Researcher: The target is a chemotaxis protein from an Oceanospirillaceae bacterium, possibly a single domain of it. The site is a long surface formed by helices.

Target sequence: MTELTSTQVANNKENSYSHVDDTLTMLGISIAQIRTSLSDSNSDVDMLTRNFSTIADNILTIKDSTDSLSNGHVNMDAEVQLIGAAATEAHAKIGQAVIEFQFFDRMSQRLSHVIESLDAMSSLIKDHDRIQDPMAWMKLQSHLHDSYSMESERIMFQSIVNGASIDEAIAIYHEAANQEEEVEADADDVELF

The starting minibinder, with two helices and 92 residues: MDEFEEIEEKIVKLLKELVKNMEKNVEEAAKRLKEYREKAKGMSPEDRYILLVKLIDNLKILFRPFKEFLEELKKIEELIERLAEEVIEERS

Modeller: Every structure and binding outcome discussed here is computed, not measured.

Researcher: What does V19L+A30Q, in the binder's first helix, do?

Modeller: Computed binding goes up, making this the current lead. V19 touched target F104, whereas leucine meets S41, N42 and M107. A30 hardly reached the target, but glutamine rests against its I31 and I166 and hydrogen-bonds to R35 and D167. Longer reach plausibly helps, though neither mutation can be credited alone.

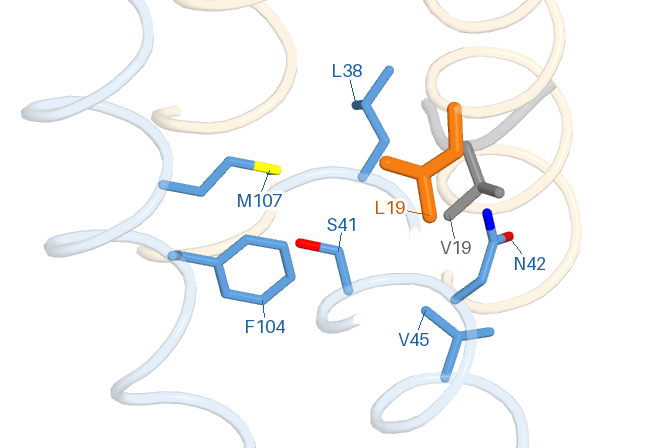
V19L, old side chain gray and new orange, with target residues including S41, N42, F104 and M107 in blue. These views use one predicted model apiece and draw its polar contacts as dashes; the text goes by what most predictions agree on, which may be fewer bonds.

Researcher: And adding M22Y+L73I?

Modeller: That is predicted to be harmful. Rigid tyrosine only grazes target L38, where flexible methionine fitted. In the second helix, binder position 73 trades target F104 and M107 for F101.

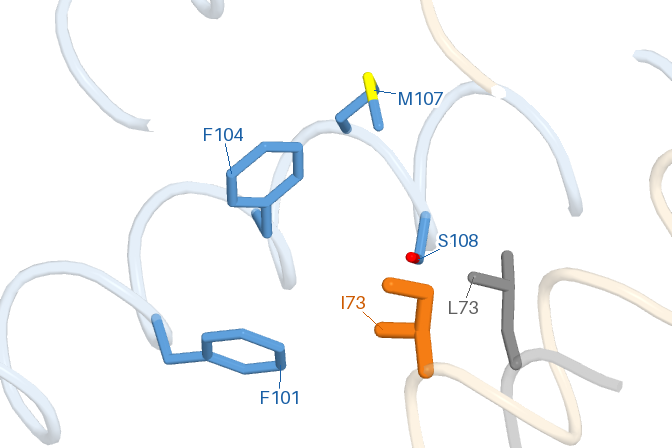
L73I with target F101, F104 and M107.

Researcher: What about F63Y+I76M?

Modeller: Computed binding drops sharply. Tyrosine keeps phenylalanine's contact with target I34 but exchanges L118 for L111, and its hydroxyl may suit these nonpolar surroundings poorly. Binder position 76 has no lasting contact either way.

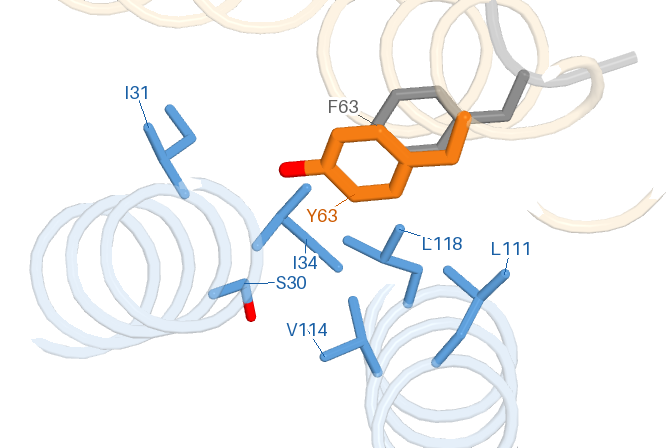
F63Y with target I34, L111 and L118, the old binder overlaid on the new pose.

Researcher: How does A29L+F66L fare?

Modeller: It is expected to be a much weaker binder. Position 29 still touches target I31, while 66 moves from target I34 to I115. Binder Q30 also loses its hydrogen bond to target D167, suggesting a wider disturbance.

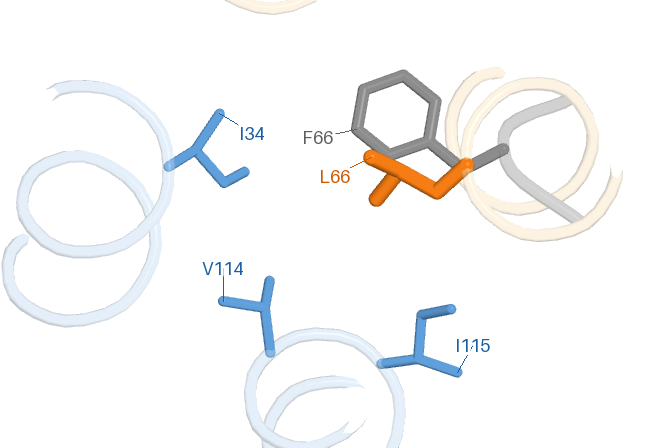
F66L with target I34, V114 and I115.

Researcher: K16I+Y49M?

Modeller: Computed binding goes down. Isoleucine only brushes target V45, which lysine lay against. Methionine keeps target I131 but loses I125, and lacks the hydroxyl with which tyrosine bonded to that residue's backbone.

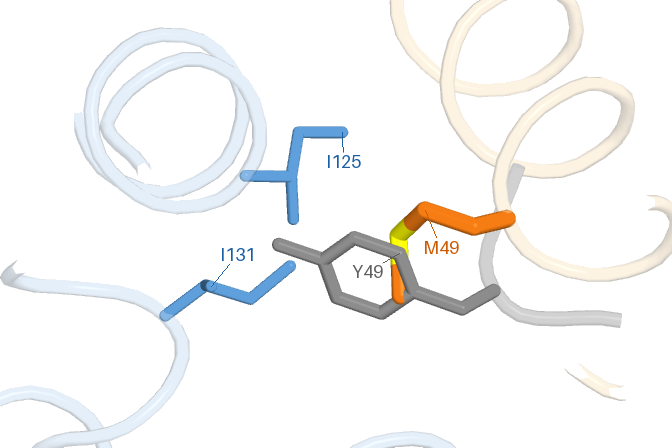
Y49M with target I125 and I131, the old binder overlaid on the new pose.

Researcher: What comes of L52M+K60E?

Modeller: It is predicted to be harmless but no improvement, so the current lead stays. Methionine retains target V20, T23 and I125 and adds L24. Glutamate replaces lysine's salt bridge to target D119 with a like-charge pairing, yet hydrogen-bonds to S122. Gains and losses may cancel.

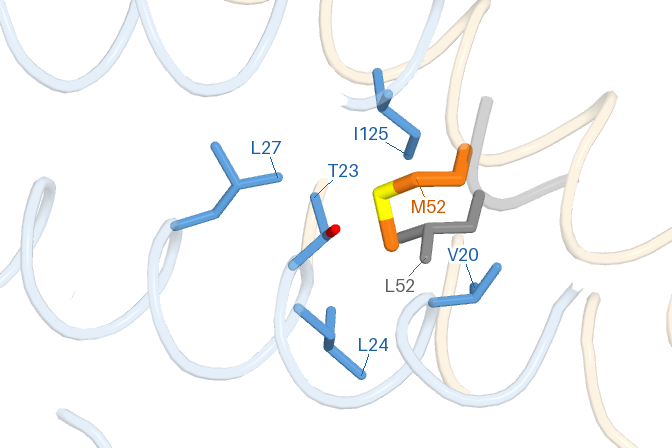
L52M with target V20, T23, L24 and I125.

Researcher: And L52F+I88L?

Modeller: Computed binding falls steeply. Phenylalanine swaps target T23 for L24, and position 88 newly reaches target H91. Binder E23 loses target L38 and N42, so the bulky ring may unsettle the fit farther away.

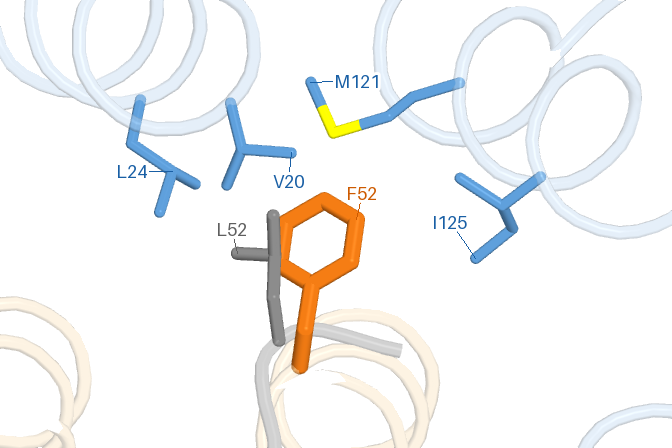
L52F with target V20, L24 and I125, the old binder overlaid on the new pose.

Researcher: What does the round with M22Q+F63A show?

Modeller: The pair is predicted to be very harmful. Glutamine preserves methionine's contact with target L38. Alanine gives up the ring's contacts with target I34 and L118 and scarcely reaches I115, probably leaving a hydrophobic gap.

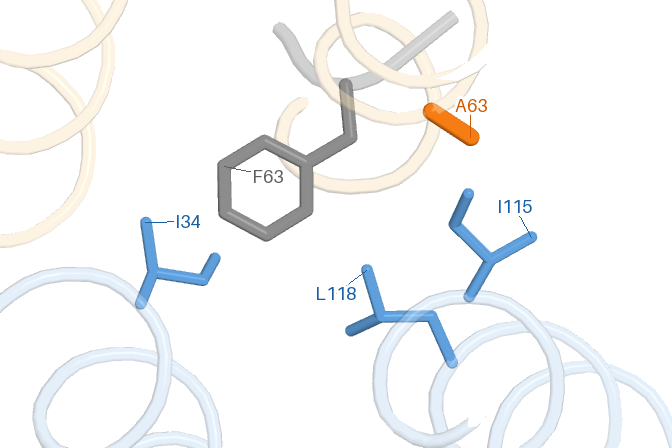
F63A with target I34, I115 and L118.

Researcher: How about E8K+Y49E?

Modeller: A far weaker binder is expected. Position 8 lies against target F52 with either charge. Glutamate at 49 hydrogen-bonds to target H19, abandoning tyrosine's hold on I125 and I131, nonpolar side chains that are poor partners for a charge.

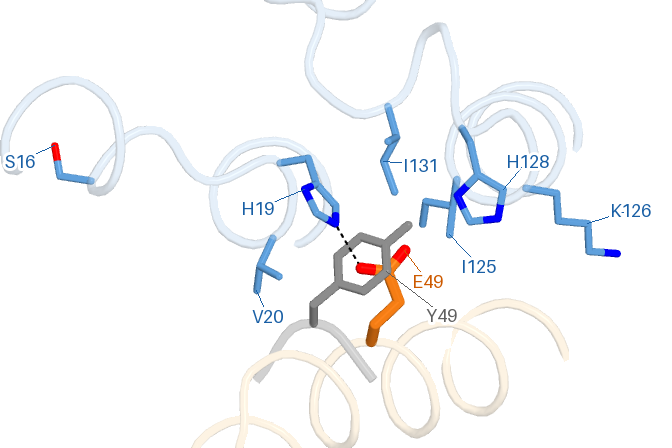
Y49E with target H19, I125 and I131.

Researcher: And E8K+L33V?

Modeller: Computed binding declines. Lysine again keeps target F52. Valine seems too short to replace leucine against target L27 and I31, and makes no consistent contact.

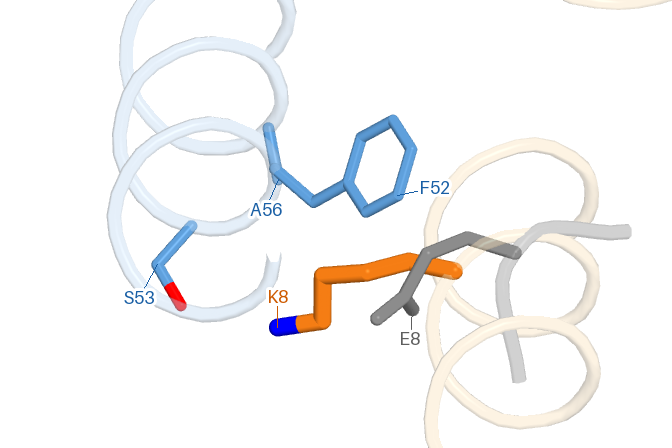
E8K with target F52, S53 and A56.

Researcher: What happens with Q30E+F63I?

Modeller: Computed binding goes down a long way. Glutamate forms a salt bridge with target R35 but faces the negative D167, whereas neutral glutamine hydrogen-bonded to both. Isoleucine at 63 keeps target I34 and gains L111 and I115, but loses L118.

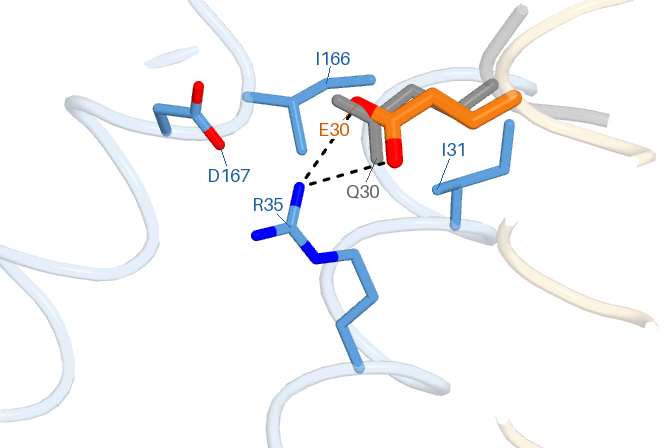
Q30E with target I31, R35, I166 and D167.

Researcher: L33M+I88L?

Modeller: This is expected to be a weaker binder. Methionine adds target L24 and G28 to leucine's L27 and I31, and position 88 gains target H91. Those gains don't explain the result, although binder V26, F66 and V87 lose contacts.

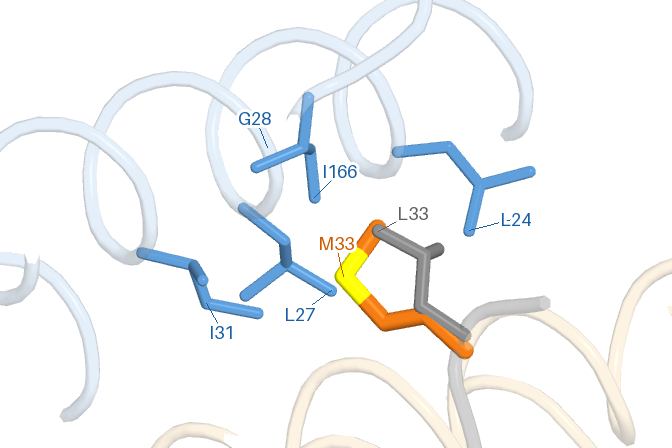
L33M with target L24, L27, G28 and I31.

Researcher: What about L33Y+L52F?

Modeller: That is predicted to be severely harmful. The binder shifts position: tyrosine leaves target L27 and I31 for F101 and F104, while phenylalanine leaves target V20, T23 and I125 for the target's F52, F101 and F193. The original arrangement may lack room for both rings.

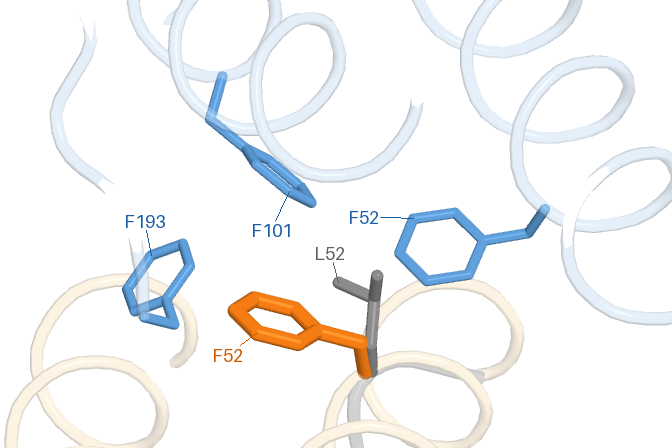
L52F with target F52, F101 and F193, the old binder overlaid on the new pose.

Researcher: How does K16R+L73G fare?

Modeller: Computed binding goes up, and this becomes the current lead. Arginine keeps lysine's contact with target V45, adding a salt bridge to D46 and a hydrogen bond to the N42 backbone. Glycine only skims target F101 and F104, where leucine pressed on F104 and M107. Arginine's branched, charged tip is a plausible source of the gain, but the mutations aren't separated.

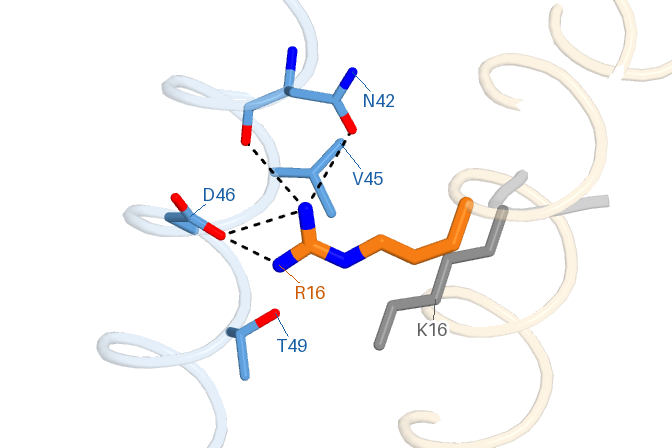
K16R with target N42, V45 and D46.

Researcher: And G73T+E81D on top of that?

Modeller: Computed binding goes down. Threonine makes fuller contact with target F104, while the shorter aspartate loses glutamate's faint touch on target V98. Binder R16 trades its bond to the target's N42 backbone for one to T49. These contacts leave the cause unclear.

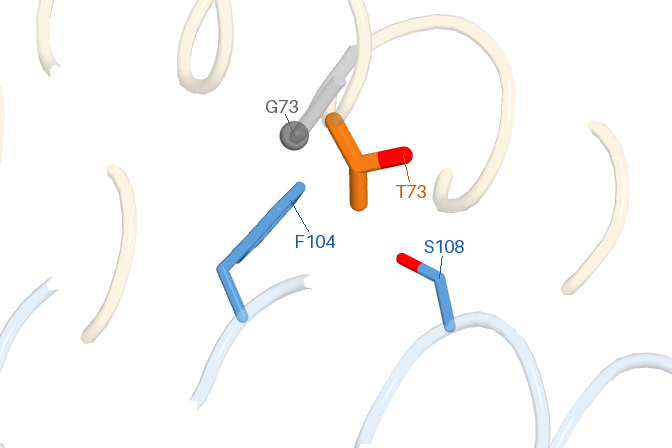
G73T with target F104 and S108, the old binder overlaid on the new pose.

Researcher: Which design is best overall?

Modeller: The one carrying K16R+V19L+A30Q+L73G. It is expected to be a much stronger binder than the start, with a confidently predicted interface.

Its sequence: MDEFEEIEEKIVKLLRELLKNMEKNVEEAQKRLKEYREKAKGMSPEDRYILLVKLIDNLKILFRPFKEFLEEGKKIEELIERLAEEVIEERS

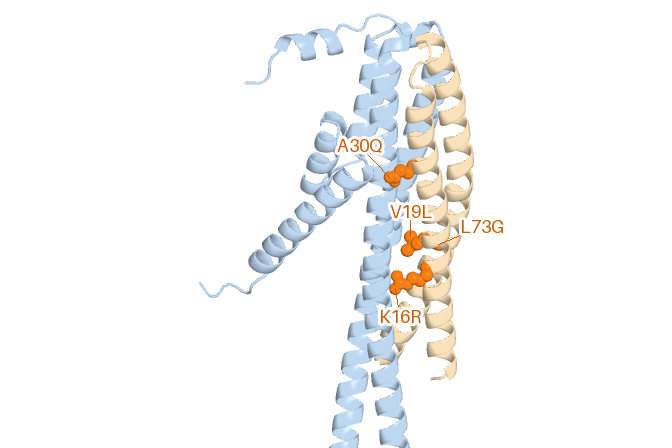
The final complex, target pale blue and binder pale orange, with side chains that differ from the start as orange spheres.

Researcher: So what does this target want from a binder?

Modeller: The predictions favor a long hydrophobic face with well-placed polar groups, though paired mutations make each preference an inference. On the binder's first helix, that means arginine at 16 for target D46, leucine at 19 for target M107, neutral glutamine at 30 between target R35 and D167, and leucine at 33 on target L27 and I31.

On the second, they favor tyrosine at 49 for the target's I125 backbone, leucine or methionine at 52 near target V20, and phenylalanines at 63 and 66 around target I34. Position 73 needs no large side chain, at least alongside binder R16. They disfavor rings at 22, 33 and 52, glutamate at 30 or 49, and replacing binder F63 or F66, even when new contacts appear.